The binder covered a mixed surface of strands and loops on a DUF2845 domain-containing protein from Xanthomonadales. This surface offered a hydrophobic patch, positively charged arginines and exposed backbone groups.

Target sequence: MRIRLLLSLTVALSLYPWPAQAMRCGNQLVLQGMSRYEVRKRCGNPDDESRYYRTVYRQNAINEAVAIEIEIEEWIYDFGSNKFARRLIFVNGRLQDEELVD

Starting binder, an 80-residue minibinder with three helices: DVKLIRKQIITYLDIVLFILDKALNKAKNPKDKKKIKKIIKKVKKIEKKFLKKIKKTKSPEKLAKLFFKLQLMIIKIIND

A model of the two together, with the target as the first chain:
Amino acid sequence: MRIRLLLSLTVALSLYPWPAQAMRCGNQLVLQGMSRYEVRKRCGNPDDESRYYRTVYRQNAINEAVAIEIEIEEWIYDFGSNKFARRLIFVNGRLQDEELVD
Amino acid sequence: DVKLIRKQIITYLDIVLFILDKALNKAKNPKDKKKIKKIIKKVKKIEKKFLKKIKKTKSPEKLAKLFFKLQLMIIKIIND
Repeated sequence: MRIRLLLSLTVALSLYPWPAQAMRCGNQLVLQGMSRYEVRKRCGNPDDESRYYRTVYRQNAINEAVAIEIEIEEWIYDFGSNKFARRLIFVNGRLQDEELVD
Repeated sequence: DVKLIRKQIITYLDIVLFILDKALNKAKNPKDKKKIKKIIKKVKKIEKKFLKKIKKTKSPEKLAKLFFKLQLMIIKIIND
């Protein structure tokens, strides 16, 4: 029974598909698609925040360009001197990307 | 691509430690808990070492070799 548990852990770690965007906060992960609320609940308040808007043009039913505003919010988490700081990028309130900050 | 490989290494370690922590919380047997705690300690030591190494390493080829080495080390620790 103990051997099968250890083998299961080994196999799971070897065969698991790695999500492209994951960040560990304590004993929890934040993943692509999470809301700002969910991320804050797991990781706490960021060390820096900024918000801005970007305009994207799309065609409507009569082939006219329609301006659509996209909200972008960036959070920085500084995890101390022995780790990389992380920049989280939210698009319309959902975690889209996570980057390393030097 | 240096940034991409660094992120892959960090994400791998984040996922490994997350899985180990969940396994620790699920374990009922005190012997199994103790063993998982020792594995977590070893992986965290390796994490600190590799984070320092990947900050200094600017060659994508060297980073890929480090990532492969890390995976082998983690597998050995978990199987031990």

Binder helix 1 ran from the patch formed by target F84 and L100, past R24 and R86, to N27, Q28 and L29, with target W18 along its flank. Helix 2 met the target loop carrying K83 and F84. All structures and effects on binding were computed with a model, not measured.

## Design 1: I19L/K22R

Binder I19 rested against target L9, while binder K22 only grazed target N27. The pair of edits was predicted to be neutral and was not kept. The leucine still met target L9, and the arginine found no lasting partner, so the interface changed little.

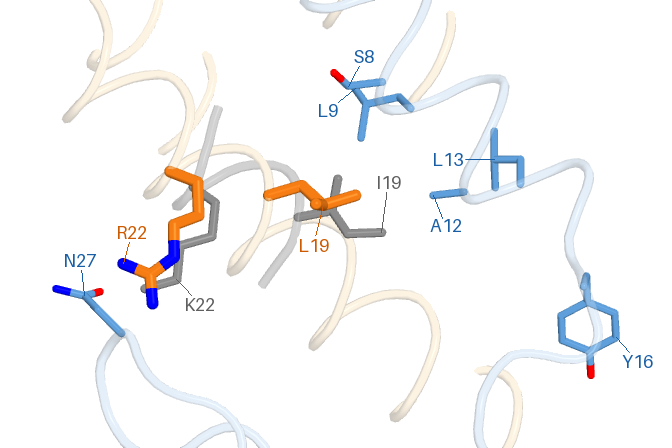
Binder edits I19L/K22R near target L9, L13 and N27, with old side chains in gray, new ones in orange and target residues in blue. Dashes in these pictures mark polar contacts in a single prediction; some don't hold up in repeat predictions, and the text doesn't count them.

## Design 2: K69I

Binder K69, in helix 3, had no stable contact with the target. Replacing it was predicted to be neutral, and the starting design stayed. Isoleucine made no contact either, although elsewhere binder D32 exchanged a salt bridge to target R2 for contact with target M1.

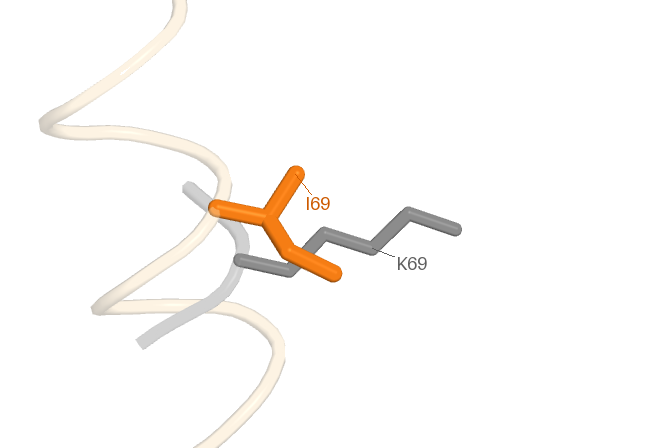
Binder edit K69I, with no target residue close enough to draw.

## Design 3: I10T/E47L

Binder I10 sat on target F84 and L100, and binder E47 formed a salt bridge with target R24. The combination was predicted to be strongly deleterious and was dropped. The binder could no longer be placed reliably on the target. A hydroxyl on the hydrophobic patch, the removal of a charge pair, or both could have been responsible.

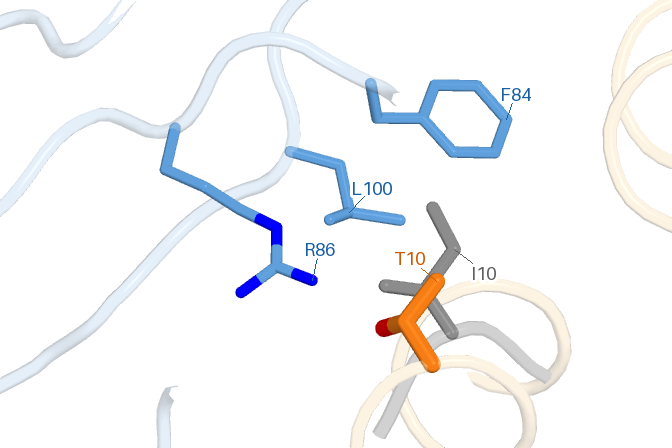
Binder edit I10T beside target F84, R86 and L100.

## Design 4: I10V

Binder I10, on target F84 and L100, was next shortened by one carbon. This edit was predicted to be beneficial and gave the best design so far. Valine kept both contacts, which suggests that a smaller, still nonpolar side chain fitted the patch more comfortably. Elsewhere, binder K48 reached target N82, while binder K7 lost its hydrogen bond to target Q21 and binder D32 its salt bridge to target R2.

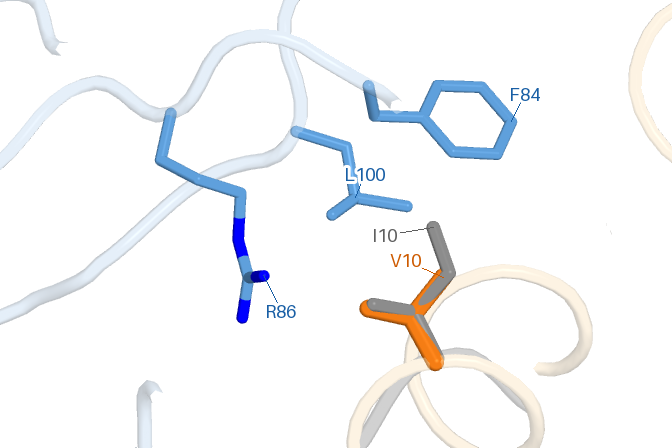
Binder edit I10V beside target F84, R86 and L100.

## Design 5: K7Q/I36L

Binder K7 formed a salt bridge with target E98, touched L100 and hydrogen-bonded to the A20 backbone. Binder I36 lay against target L6. Together the edits were predicted to be beneficial, and both were carried forward. The glutamine lay against target Q21 and L100, binder T11 also gained contact with Q21, and the leucine only brushed target L6. Closer seating of helix 1 may have outweighed the lost salt bridge, but neither edit was tested alone.

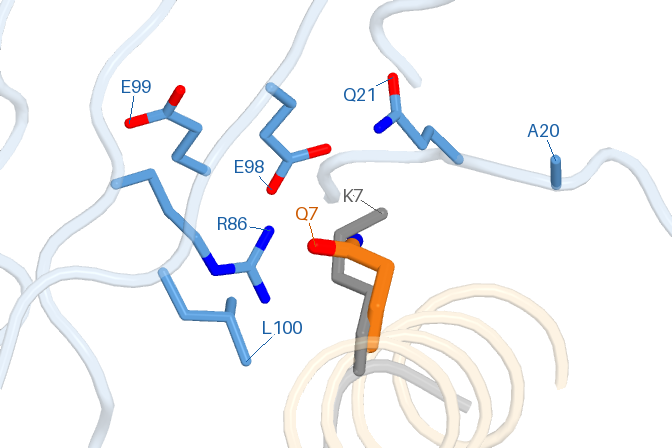
Binder edit K7Q among target A20, Q21, E98 and L100.

## Design 6: F18D/D21E

The ring of binder F18 covered target N27, Q28 and L29, and binder D21 also touched N27. These edits were predicted to be strongly deleterious and were discarded. The glutamate retained target N27, but the aspartate at position 18 reached only L29. Trading a broad aromatic surface for a small charged group, which is costly to remove from water, was the likelier cause.

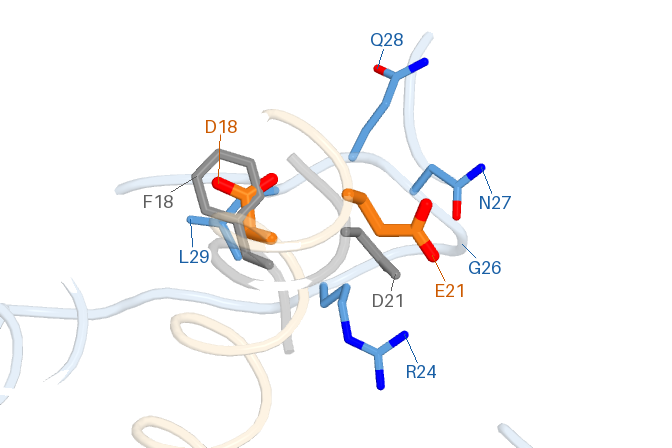
Binder edits F18D/D21E near target R24, N27, Q28 and L29.

## Design 7: I39W/K55W

In helix 2, binder I39 had no lasting target contact, whereas K55 leaned on target F84 and hydrogen-bonded to the K83 backbone. Introducing the tryptophans was predicted to be strongly deleterious, and neither was kept. Binder W39 remained off the target, and W55 touched target F84 and D102 without the hydrogen bond. Losing that bond may have mattered, as may the added bulk at either site.

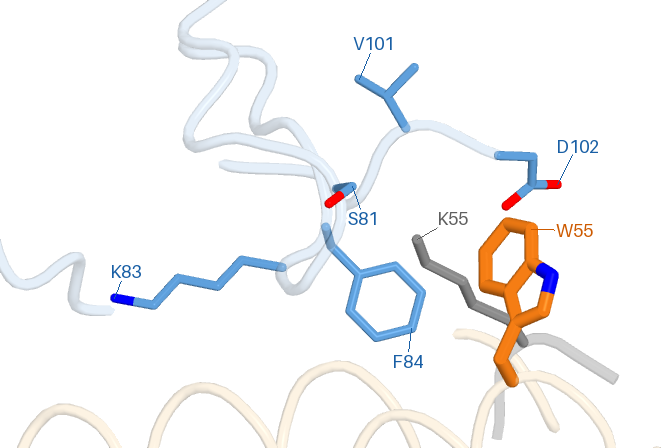
Binder edit K55W near target K83, F84 and D102.

## Design 8: F18Y/K48I

Binder F18 spanned target N27, Q28 and L29, and binder K48 touched target N82. The pair was predicted to be beneficial, making this the best design so far. Both new side chains kept the same partners, and binder K22 gained a hydrogen bond to the backbone of target N27. Tyrosine preserved the flat ring while adding a hydroxyl, which plausibly suited this partly polar surface, although the isoleucine could also have contributed.

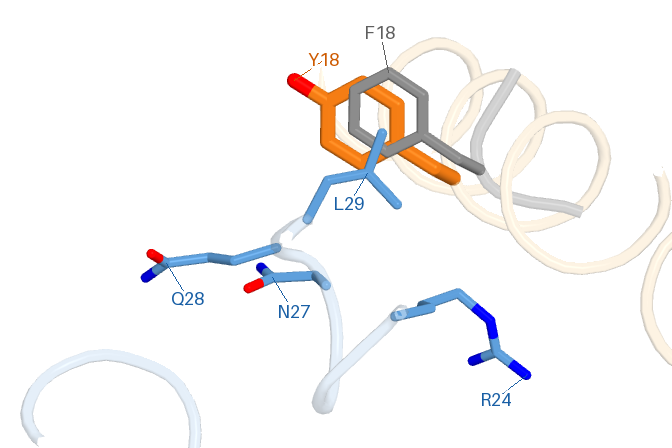
Binder edit F18Y beside target N27, Q28 and L29.

## Design 9: L4K/K35R

Neither L4 nor K35 of the binder engaged the target consistently. Changing them was predicted to be neutral, so design 8 was retained. Binder K4 remained free, R35 met the like-charged target R2, and binder I15 and I19 picked up target Y16. These additional contacts brought no evident net gain.

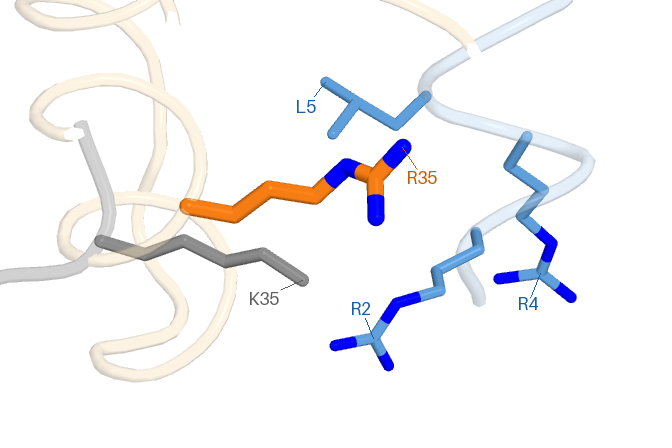
Binder edit K35R near target R2, R4 and L5.

## Design 10: Y12R/K22Q

Binder Y12 lay against target W18, and binder K22 hydrogen-bonded to the backbone of target N27. The edits were predicted to be deleterious and were set aside. Glutamine preserved the bond to N27, whereas arginine left W18 and bonded to the backbone of target S14. The new polar contact was probably a poor substitute for contact between aromatic rings.

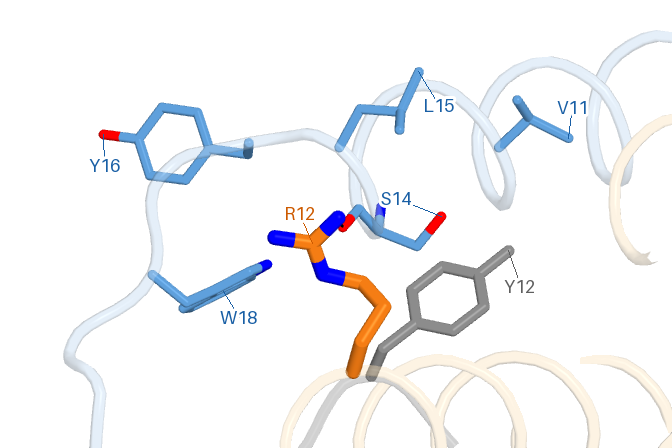
Binder edit Y12R near target S14, Y16 and W18.

## Design 11: V10T/D14E

Binder V10 occupied the target F84 and L100 patch. Binder D14 formed salt bridges with target R24 and R86, bonded to the R24 backbone and touched M23. This combination was predicted to be deleterious and was not adopted. All those contacts survived, and the glutamate also reached target A22, but binder Q7 lost target L100 and binder T11 lost A22. Threonine resembles valine in shape yet is more polar, and the longer acid may have displaced its neighbors. Either could explain the result.

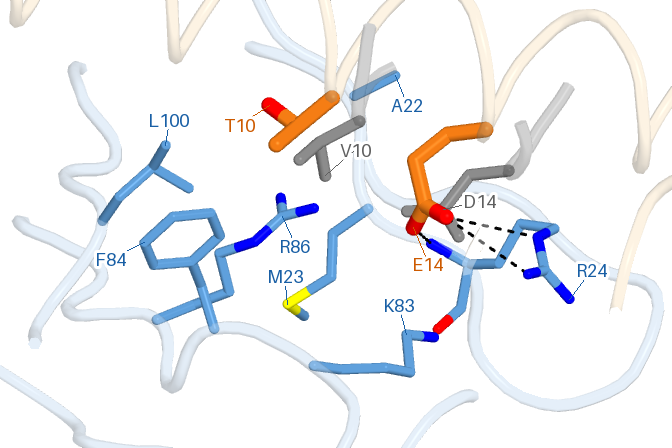
Binder edits V10T/D14E among target R24, F84, R86 and L100.

## Design 12: L20W/K55L

Binder L20 had no regular target partner, while K55 lay on target F84 and hydrogen-bonded to the backbones of S81 and K83. The effect was predicted to be strongly deleterious, and the edits were dropped. Tryptophan reached target L7 and T10, and leucine touched F84 and L100 but could not supply the hydrogen bonds. Binder V10 also lost target F84, and binder Y12 lost target W18. As in design 7, hydrophobic contact seemed unable to replace the lysine's amino group, though both designs also added a tryptophan elsewhere.

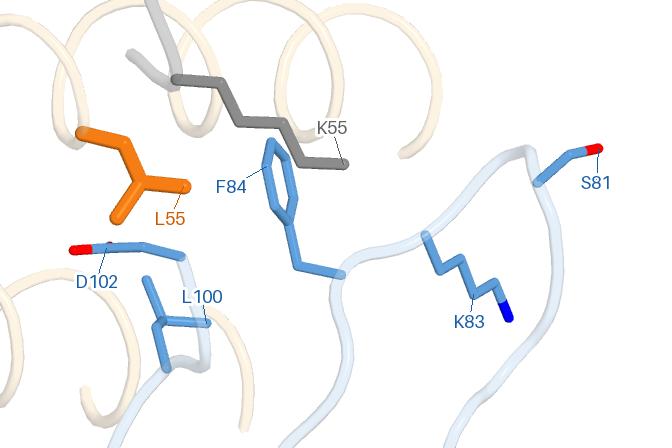
Binder edit K55L near target S81, K83, F84 and L100.

## Design 13: I5V

Binder I5, early in helix 1, lay outside the interface. Shortening it was predicted to be neutral, and the edit was not kept. Valine was likewise clear of the target, which probably explains the lack of effect.

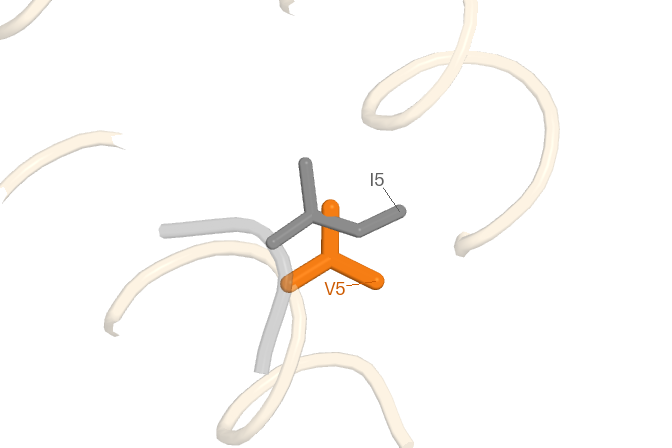
Binder edit I5V, with no target residue within drawing range.

## Design 14: L51R/Q71E

Binder L51 nestled against target K83 and F84, whereas Q71 in helix 3 had no persistent contact. The pair was predicted to be deleterious and was rejected. Arginine kept both partners, reached target N82 and bonded to the S81 and K83 backbones, while glutamate stayed off the target. Binder T11, however, lost its bond to the backbone of target A20. The new hydrogen bonds may not have repaid the cost of placing a positive charge near target K83 and binder K55.

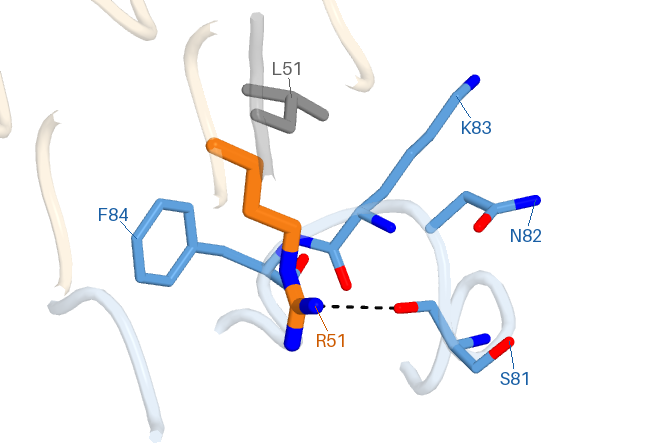
Binder edit L51R beside target S81, N82, K83 and F84.

## Design 15: I19L

In the best design so far, binder I19 no longer held a stable target contact. Leucine here was predicted to be neutral and was not retained. It touched target L13, and binder E47 regained its salt bridge with target R24. As design 1 had suggested, position 19 seemed to accept either isomer.

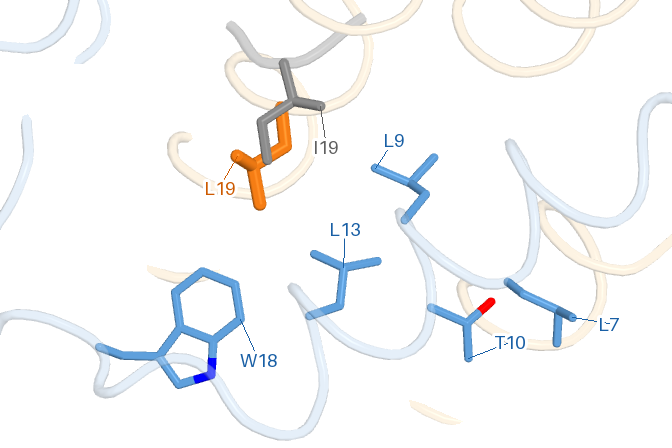
Binder edit I19L near target L9, T10 and L13.

## Design 16: E47W/K52H

Binder E47 made only glancing contact with target R24 and K83, as did binder K52 with target N82. Their replacement was predicted to be strongly deleterious and was discarded. Tryptophan bonded to the backbone of target N82, histidine had no lasting contact, and the binder shifted on the target. Binder Q7 and T11 both lost target Q21, suggesting that bulk on helix 2 may have unseated helix 1.

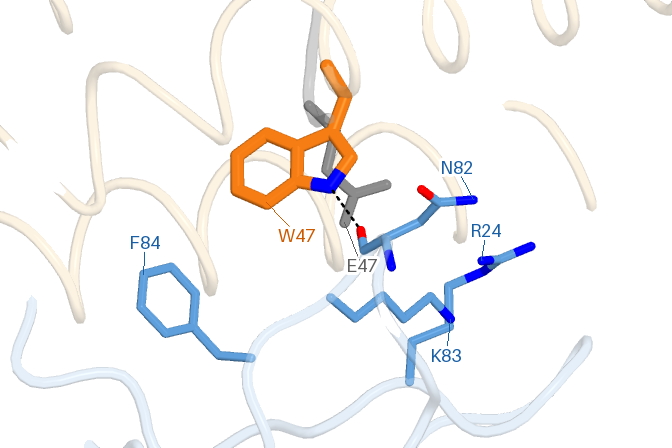
Binder edit E47W near target R24, N82, K83 and F84.

## Design 17: T11E/L51M

Binder T11 hydrogen-bonded to the backbone of target A20 and touched Q21 and A22. Binder L51 met target K83 and F84. These edits were predicted to be deleterious, leaving design 8 in place. Glutamate gave up the threonine's contacts and sat near the like-charged target E98, while methionine kept only F84. Binder Y12 also lost target W18. Charge repulsion and poorer packing were both plausible causes.

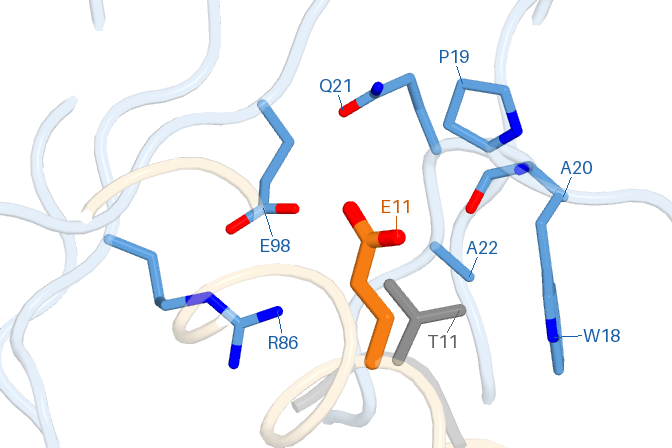
Binder edit T11E among target A20, Q21, A22 and E98.

## Design 18: D80Q

Binder D80, the C-terminal residue, had no settled contact with the target. Removing its side-chain charge was predicted to be neutral, and the edit was not carried forward. Glutamine found no partner either, consistent with a position that contributed little to the interface.

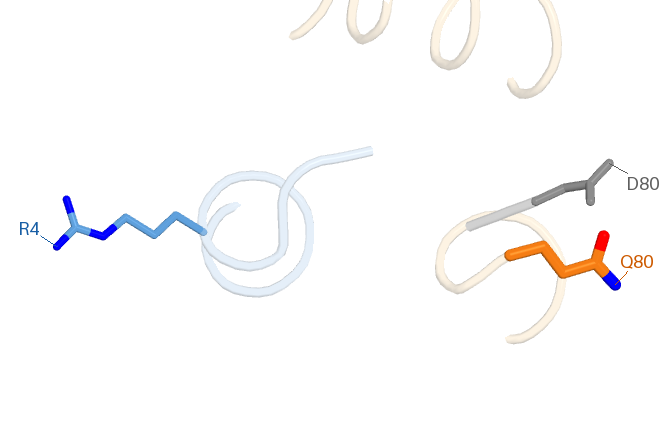
Binder edit D80Q near target R4.

## Design 19: K52E/I54M

Binder K52 skimmed target N82, and binder I54 pressed against target F84. The combination was predicted to be strongly deleterious and was dropped. Glutamate made no stable contact, methionine still met F84, and binder R6 gained a salt bridge with target D102. The contacts did not explain so large a loss, though the charge reversal or methionine's greater flexibility may have contributed.

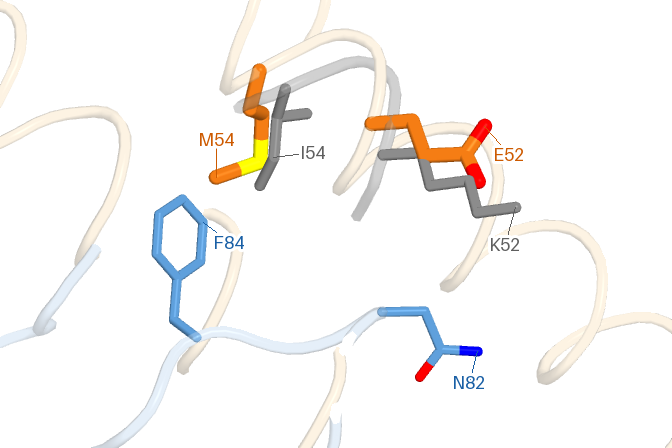
Binder edits K52E/I54M near target N82 and F84.

## The final design and what the target wants

Design 8 was the best overall. It carried K7Q/I10V/F18Y/I36L/K48I, a set predicted to be strongly beneficial relative to the start, and its interface was modelled with confidence.

Final binder sequence: DVKLIRQQIVTYLDIVLYILDKALNKAKNPKDKKKLKKIIKKVKKIEIKFLKKIKKTKSPEKLAKLFFKLQLMIIKIIND

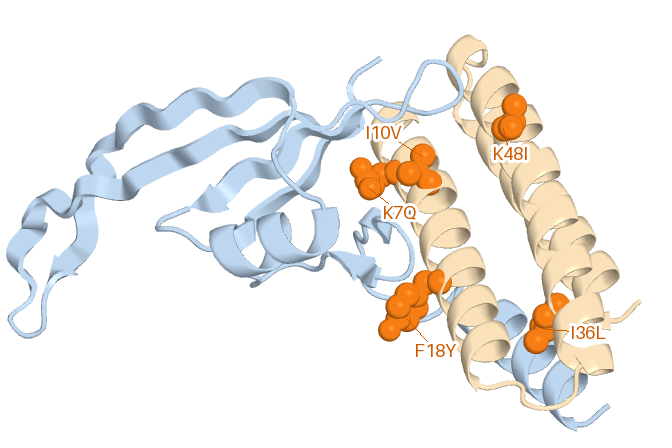
The final complex, with the target in pale blue, the binder in pale orange and side chains that differ from the start as orange spheres.

On binder helix 1, the predictions favored a compact nonpolar residue at position 10, with valine preferred against target F84 and L100. They favored aromatic rings at position 12, against target W18, and at 18, across target N27 to L29. The preferred polar residues were glutamine at 7 beside target Q21, threonine at 11 for the target A20 backbone, and aspartate at 14 for target R24 and R86. On helix 2, they favored leucine at 51 and isoleucine at 54 around target F84, with lysine at 55 bonding to the backbone of that loop.

Designs fared worse with threonine at binder position 10, charged replacements at 11, 12, 18 or 51, hydrophobic residues at 47 or 55, or a replacement for K52. Most of these edits came in pairs, so their individual effects remain inferences. Overall, the predictions favored preserving aromatic contacts and backbone hydrogen bonds, refining the fit in small steps, and avoiding extra bulk or charge in the center of the interface.